A proline one residue short of the C terminus marks the site on the target, a DUF2513 domain-containing protein from Bacillus. The binder, an antibody Fv, covers this tail and the neighboring helices. None of these binders has been made or assayed, and all structures and binding effects are predictions.

Target: MKLNRDCMRDVLLTVEEEVGFKDRVSIQTLHTFSRLKEYKLVDIFYCVEKLTEAGFIKGITYKGGADVSELTFEGHEFIESIRDDDVWNKTKNELGKVGGATLPIIVELATSFLKTKLGLPV

Starting Fv: VH: QVQLVQSGAEVKKPGSSVKVSCKASGGYSYADSISWVRQAPGQGLEYLGWIFPQIGPTKYNEKFKGRVTITADKSTSTAYMELSSLRSEDTAVYYCARWTLIFFKGRPYRAYWGQGTMVTVSS VL: DVVMTQSPLSLPVTLGQPASISCRSSQSLVRRNGINELYWFQQRPGQSPRRLIYKASNRDSGVPDRFSGSGSGTDFTLKISRVEAEDVGVYYCMQGLKAPSTFGQGTKLEIK

A model of the two together, with the target as the first chain:
Amino acid sequence: MKLNRDCMRDVLLTVEEEVGFKDRVSIQTLHTFSRLKEYKLVDIFYCVEKLTEAGFIKGITYKGGADVSELTFEGHEFIESIRDDDVWNKTKNELGKVGGATLPIIVELATSFLKTKLGLPV
Amino acid sequence: QVQLVQSGAEVKKPGSSVKVSCKASGGYSYADSISWVRQAPGQGLEYLGWIFPQIGPTKYNEKFKGRVTITADKSTSTAYMELSSLRSEDTAVYYCARWTLIFFKGRPYRAYWGQGTMVTVSS
Amino acid sequence: DVVMTQSPLSLPVTLGQPASISCRSSQSLVRRNGINELYWFQQRPGQSPRRLIYKASNRDSGVPDRFSGSGSGTDFTLKISRVEAEDVGVYYCMQGLKAPSTFGQGTKLEIK
Repeated sequence: MKLNRDCMRDVLLTVEEEVGFKDRVSIQTLHTFSRLKEYKLVDIFYCVEKLTEAGFIKGITYKGGADVSELTFEGHEFIESIRDDDVWNKTKNELGKVGGATLPIIVELATSFLKTKLGLPV
Repeated sequence: QVQLVQSGAEVKKPGSSVKVSCKASGGYSYADSISWVRQAPGQGLEYLGWIFPQIGPTKYNEKFKGRVTITADKSTSTAYMELSSLRSEDTAVYYCARWTLIFFKGRPYRAYWGQGTMVTVSS
Repeated sequence: DVVMTQSPLSLPVTLGQPASISCRSSQSLVRRNGINELYWFQQRPGQSPRRLIYKASNRDSGVPDRFSGSGSGTDFTLKISRVEAEDVGVYYCMQGLKAPSTFGQGTKLEIK
């Protein structure tokens, strides 16, 4: 199944905005929030699975669903690179050139474009 | 395992230019940057600028903008720093540093420095 | 430019004793998400610099756990819990929030 890149970004933003410290939210509840309501639930579920697997959110996957509790330290770091629309659009444009949209590549590109925008090598 | 190997020491006259190379083993990833930092004898560290070789952008310290040019050759995994209109105060060790960012669970930042290149500017 | 000020500039320490180095920035280094763009480097005599701490408090790979970083905003500290002979060198803080990245003056750690 292909990762919906905009859905992935909107999942991260929604978890930051709507999931409190030590709270736990199902993907069905995530789906009701304004950023996520127009996506298919299967896209949200797949994004949550991949973000949990990568260590950006704390999630529990079970048959028929998943729950999400919070961004990790790595998630908080990554979200800064995708929050900026200019950085995100440059990331998506570069992804088109490389023919792949795996989460590791998305992370590397978004991080690189944020650093260039801020004038940082770190 | 990752290494940065810089070109050898140079002695230059005032007003000339120097071009220092920095070869990275293992190629570049998208998150890789090559930074250039110098250290005058007995002094602290000073940034000159950086490049992201795979995506292309450069940034220069405004103090050196107009005199410094940073480029990269992706096919040889080699970055270059050229400093023009050399002055005696440009005498320093010039370092390249590779900043590699891996954002997977349990994967920290990594930083690697070249061995340094002594550039001496004298009459 | 962001000015980075280290204290002390010279730090003689007895082997096995703790050491503490202060770094102060002229402006806050905290990002919106709470992450501080402050870095610590070690330069042993005759060697290239080596990063010890990234993002204020995270040890780089291969850095002994006797090194720790702390602080937030404008005030940061590098601590060595028990100084060893191999710790001799100059320590630099660096900010990575605003271009150009800038370093502190350095703190020379010596065994007395």

Numbering is sequential along each chain. Each mutant is built on and compared with the reference, the best design so far, which is initially the starting Fv.

Light L97I leaves predicted binding about the same. Leucine and isoleucine at this CDR-L3 position both only graze target Leu120, and the reference stays as it is.

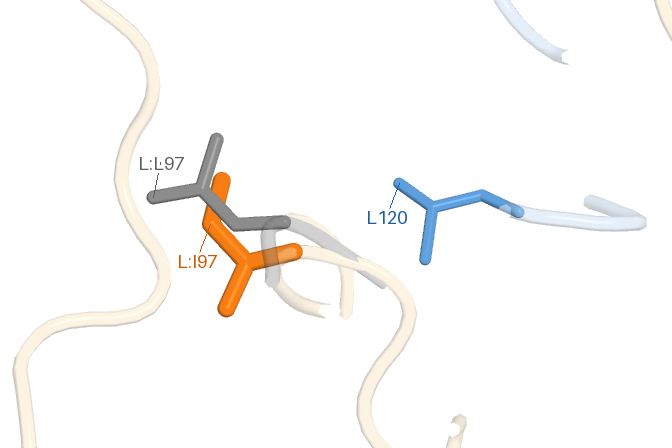
Light L97I near target Leu120, with the old side chain in gray, the new one in orange and target residues in blue. The close-ups each come from a single predicted structure, whose polar contacts are dashed; the text goes by what most predictions agree on, which may be fewer bonds.

Heavy A31S with light E37Y/L97T gives a large predicted gain. In CDR-L1, light Glu37 has no stable target contact, whereas Tyr37 packs against and hydrogen-bonds to target Glu77. Heavy Ser31 adds a backbone hydrogen bond to target Glu108, and light Thr97 remains peripheral. Replacing an acid near an acidic surface with a hydrogen-bond donor plausibly helps, although this mutant isolates no edit. All three enter the reference.

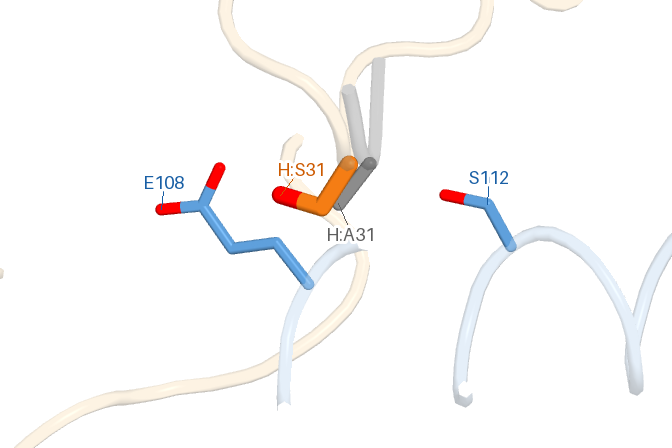
Heavy A31S with target Glu108 and Ser112.

Heavy S31Y is computed to be strongly unfavorable. The CDR-H1 serine sits against target Glu108, and with tyrosine the complex cannot be placed reliably. The ring may be too large for so close an approach.

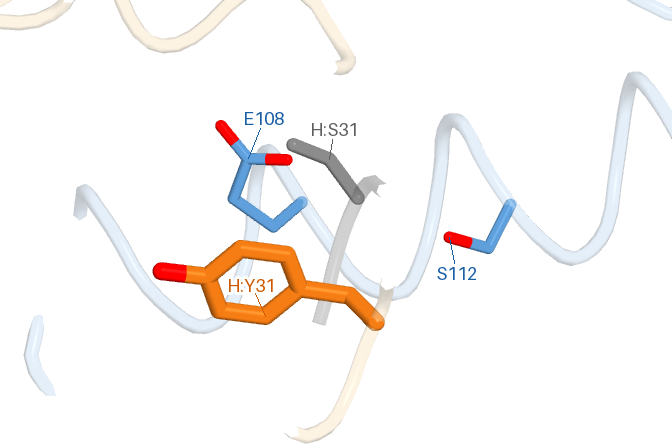
Heavy S31Y with target Glu108 and Ser112.

With heavy I55L, computed binding is essentially unchanged. In CDR-H2, isoleucine touches target Ser112 and Phe113; leucine keeps Phe113 and trades Ser112 for Glu94 and Leu109. Either aliphatic shape appears to suit this surface, and isoleucine is retained.

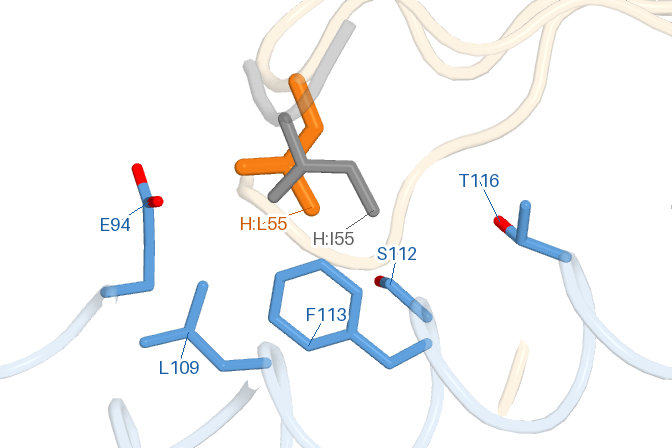
Heavy I55L among target Glu94, Leu109, Ser112, Phe113 and Thr116.

Heavy F103K is predicted to improve binding. In the reference, this CDR-H3 phenylalanine has no persistent partner, and lysine only brushes target Phe56 and Glu74. A positive charge near acidic residues may serve better than an idle ring, but such light contacts do not settle the cause. The mutant becomes the reference.

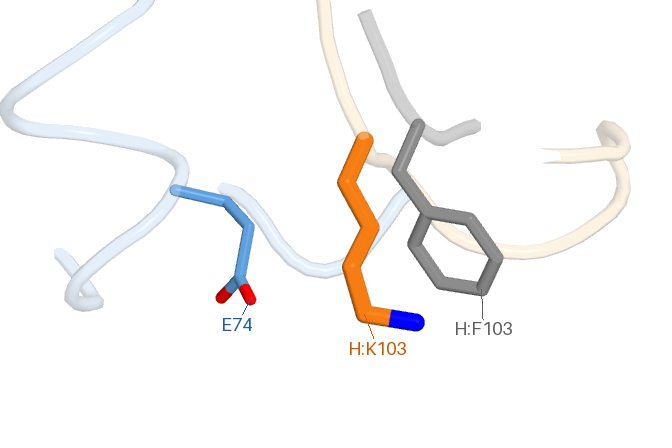
Heavy F103K near target Glu74.

Computed binding goes down sharply with heavy Y30R/P57N and light R31H. In the reference, heavy Tyr30 lies on target Ile105, Glu108 and Leu109, heavy Pro57 meets target Thr116, and light Arg31 forms a salt bridge with target Glu80. The mutant has no dependable bound model. Lost packing or lost charge pairing could be responsible, and the edits cannot be separated.

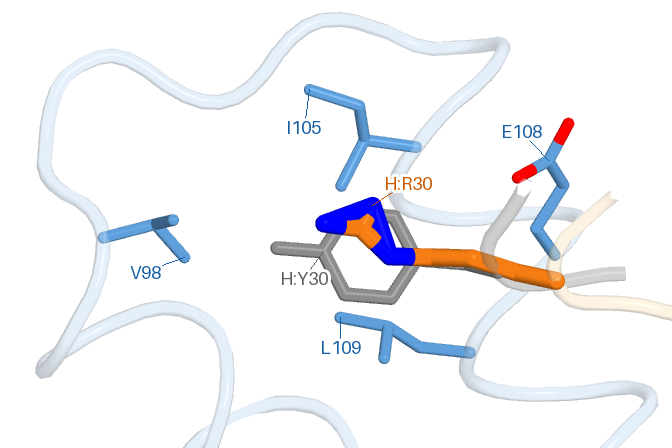
Heavy Y30R with target Val98, Ile105, Glu108 and Leu109.

Heavy L101Q/K105H with light I35W produces a predicted loss. Heavy Leu101 in CDR-H3 spans target Thr111, Ser112, Lys115 and Val122, of which glutamine keeps only Val122. The new residues all hydrogen-bond to the target backbone: heavy Gln101 to Pro121, heavy His105 to Glu53 and light Trp35 to Phe73. These bonds may fail to repay the leucine's packing, though any of the edits could contribute.

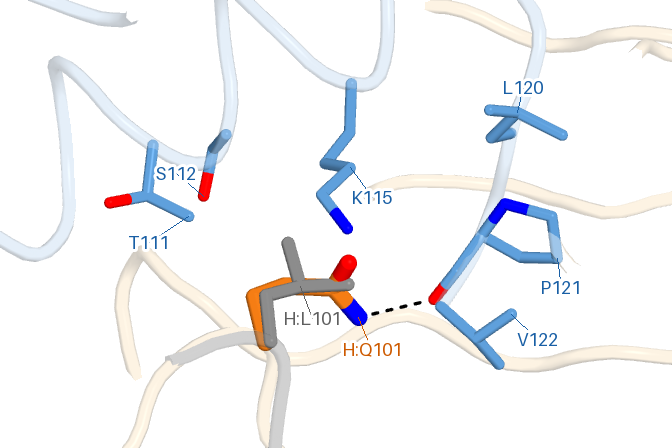
Heavy L101Q with target Thr111, Ser112, Lys115, Pro121 and Val122.

Light Y37H is predicted to impair binding. Histidine gives up the tyrosine's hydrogen bond and packing with target Glu77, and the nearby salt bridge from light Arg31 to target Glu80 also disappears. The shorter side chain probably lacks the necessary reach, which supports a role for light Tyr37 in the earlier predicted gain.

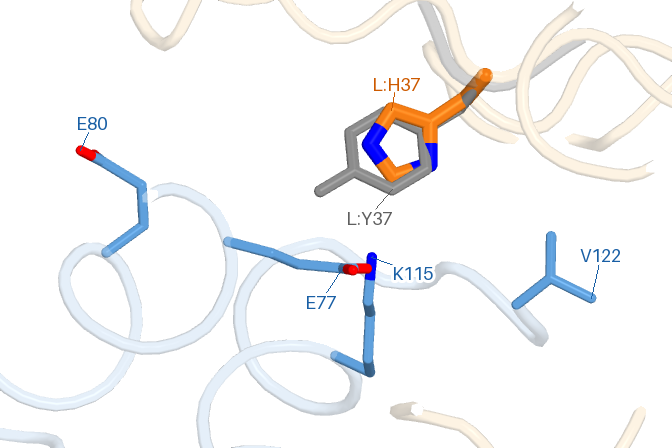
Light Y37H with target Glu77, Glu80, Lys115 and Val122.

Heavy L101D/I102F with light I35N brings a large predicted loss. Heavy Asp101 pairs with target Lys115 but forfeits the leucine's packing on Thr111 and Ser112. Heavy Phe102 keeps the isoleucine's contacts and adds target Phe56, while light Asn35 holds target Phe73 but leaves Glu77. Both mutants with a polar residue at heavy 101 fare poorly, but both also alter light Ile35, so the cause remains open.

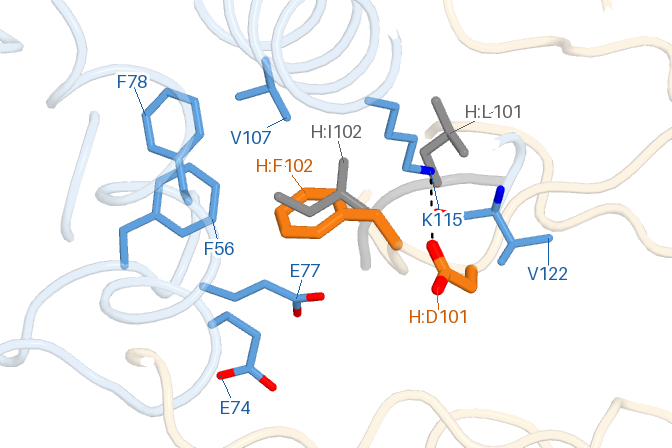
Heavy L101D/I102F with target Phe56, Glu77, Phe78, Val107, Lys115 and Val122.

Light N33L is computed to be highly unfavorable. The CDR-L1 asparagine hydrogen-bonds to target Glu80, whereas leucine rests against Phe73, His76 and Glu77. Nonpolar packing seems a poor substitute for a donor on this acidic helix.

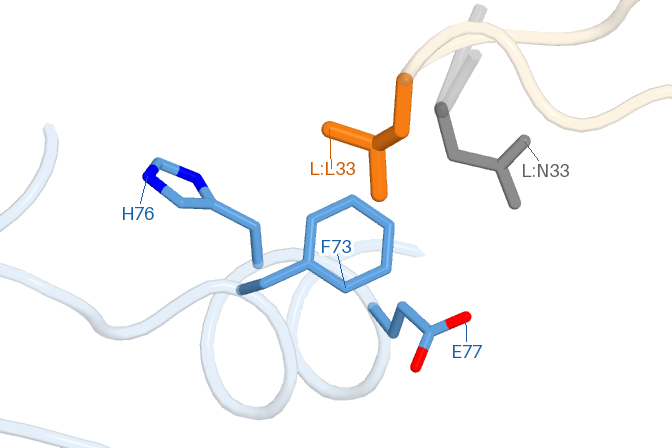
Light N33L with target Phe73, His76 and Glu77, the old binder overlaid on the new pose.

For light K55Y, computed binding goes down steeply. The CDR-L2 lysine lies against target Phe73 and forms a salt bridge with Glu77, while tyrosine merely skims target Glu77 and Lys115. Removing both the charge pair and the packing is the likely cost.

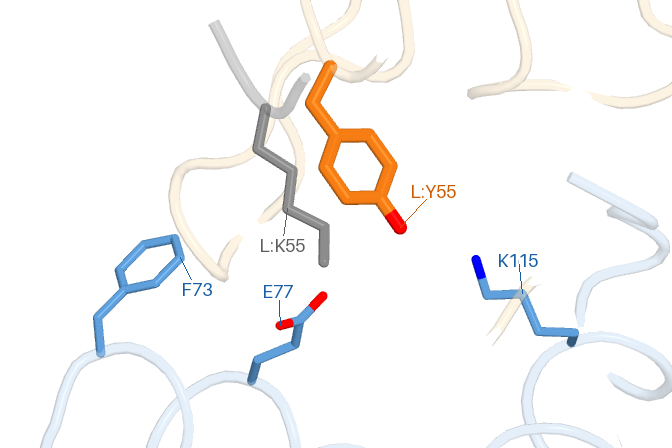
Light K55Y with target Phe73, Glu77 and Lys115.

Light M94V is predicted to impair binding severely. The CDR-L3 methionine contacts the target's last residue, Val122, and the mutant yields no trustworthy bound arrangement. A short, branched side chain may be unable to line the space around the tail as flexible methionine does.

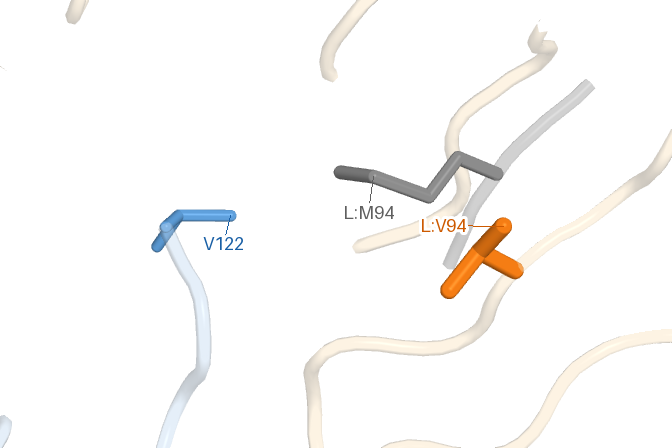
Light M94V beside target Val122.

Heavy W99K results in a predicted loss. Both residues touch target Val122 from the base of CDR-H3, so the direct contacts do not explain the difference. The indole may brace the surrounding loops, since heavy Tyr30 and Leu101 each shed some packing without it.

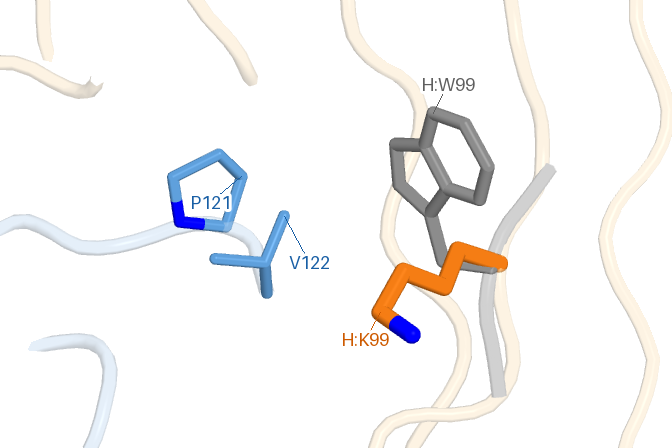
Heavy W99K beside target Pro121 and Val122.

Computed binding goes up with light S101L. Serine and leucine at this CDR-L3 position both meet target Pro121. In the mutant, heavy Leu101 also reaches that proline, and heavy Trp50 hydrogen-bonds to the backbone of target Gly119. The larger nonpolar side chain probably seats the tail more snugly, and the edit joins the reference.

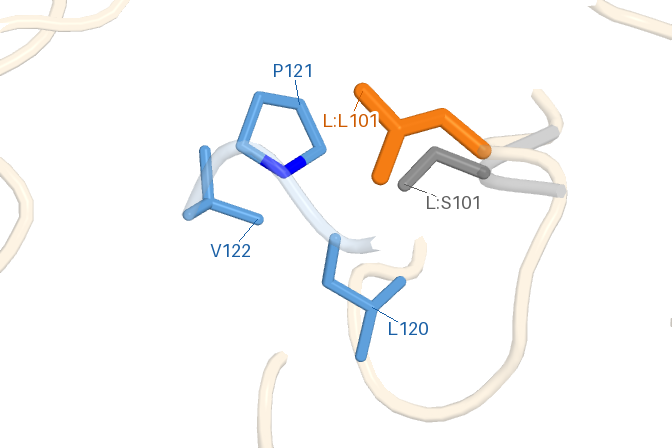
Light S101L with target Leu120, Pro121 and Val122.

Heavy S31A is computed to be roughly neutral. Alanine and serine both pack against target Glu108, so small size appears to matter more than the hydroxyl. This suggests that the earlier three-edit gain comes mainly from the light chain. Serine stays in the reference.

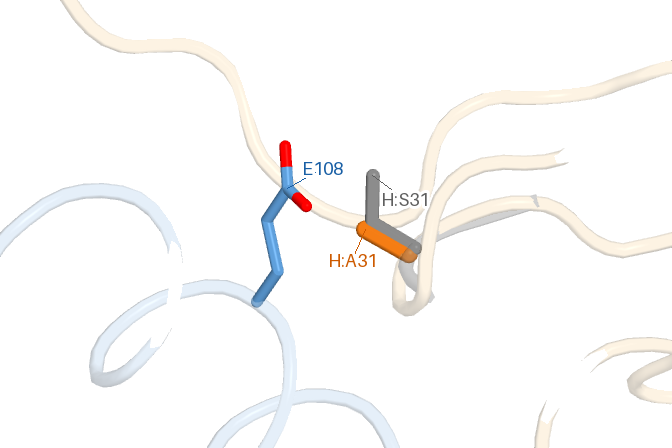
Heavy S31A beside target Glu108.

The best design overall carries heavy A31S/F103K and light E37Y/L97T/S101L. It shows a large predicted gain over the start, and its interface is modelled with confidence.

Final Fv: VH: QVQLVQSGAEVKKPGSSVKVSCKASGGYSYSDSISWVRQAPGQGLEYLGWIFPQIGPTKYNEKFKGRVTITADKSTSTAYMELSSLRSEDTAVYYCARWTLIKFKGRPYRAYWGQGTMVTVSS VL: DVVMTQSPLSLPVTLGQPASISCRSSQSLVRRNGINYLYWFQQRPGQSPRRLIYKASNRDSGVPDRFSGSGSGTDFTLKISRVEAEDVGVYYCMQGTKAPLTFGQGTKLEIK

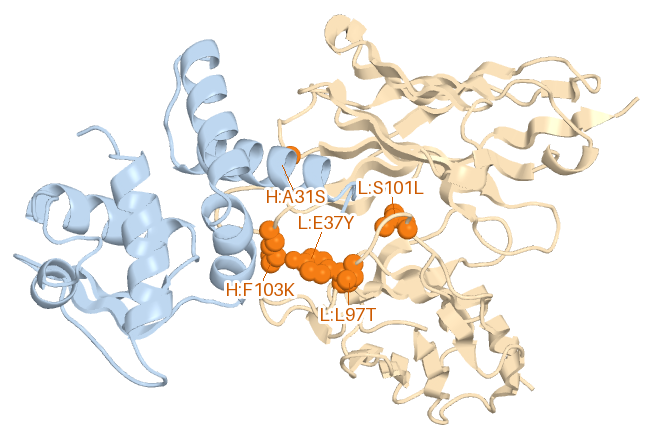
The final complex, with the target in pale blue, the binder in pale orange and side chains that differ from the start as orange spheres.

The predictions favor a largely nonpolar enclosure for target Pro121 and Val122, built from aromatic heavy Trp50, Phe52 and Trp99 and light Tyr39, together with aliphatic heavy Leu101 and light Met94 and Leu101. Along the target helix from Pro104 to Thr116, the preferred design packs heavy Tyr30, Ile102 and Phe104, accepts isoleucine or leucine at heavy 55, and keeps heavy 31 as small as alanine or serine.

At target Glu77 and Glu80, the predictions favor positive charges and hydrogen-bond donors with enough reach: light Lys55 and Tyr37 for the former, light Arg31 and Asn33 for the latter. Lysine is also preferred to phenylalanine nearby at heavy 103. They disfavor removing these polar partners, placing a bulky ring at heavy 31, and putting shorter or charged residues in the lining around the tail. An added hydrogen bond or salt bridge is no assurance of better predicted binding when packing is lost along with it.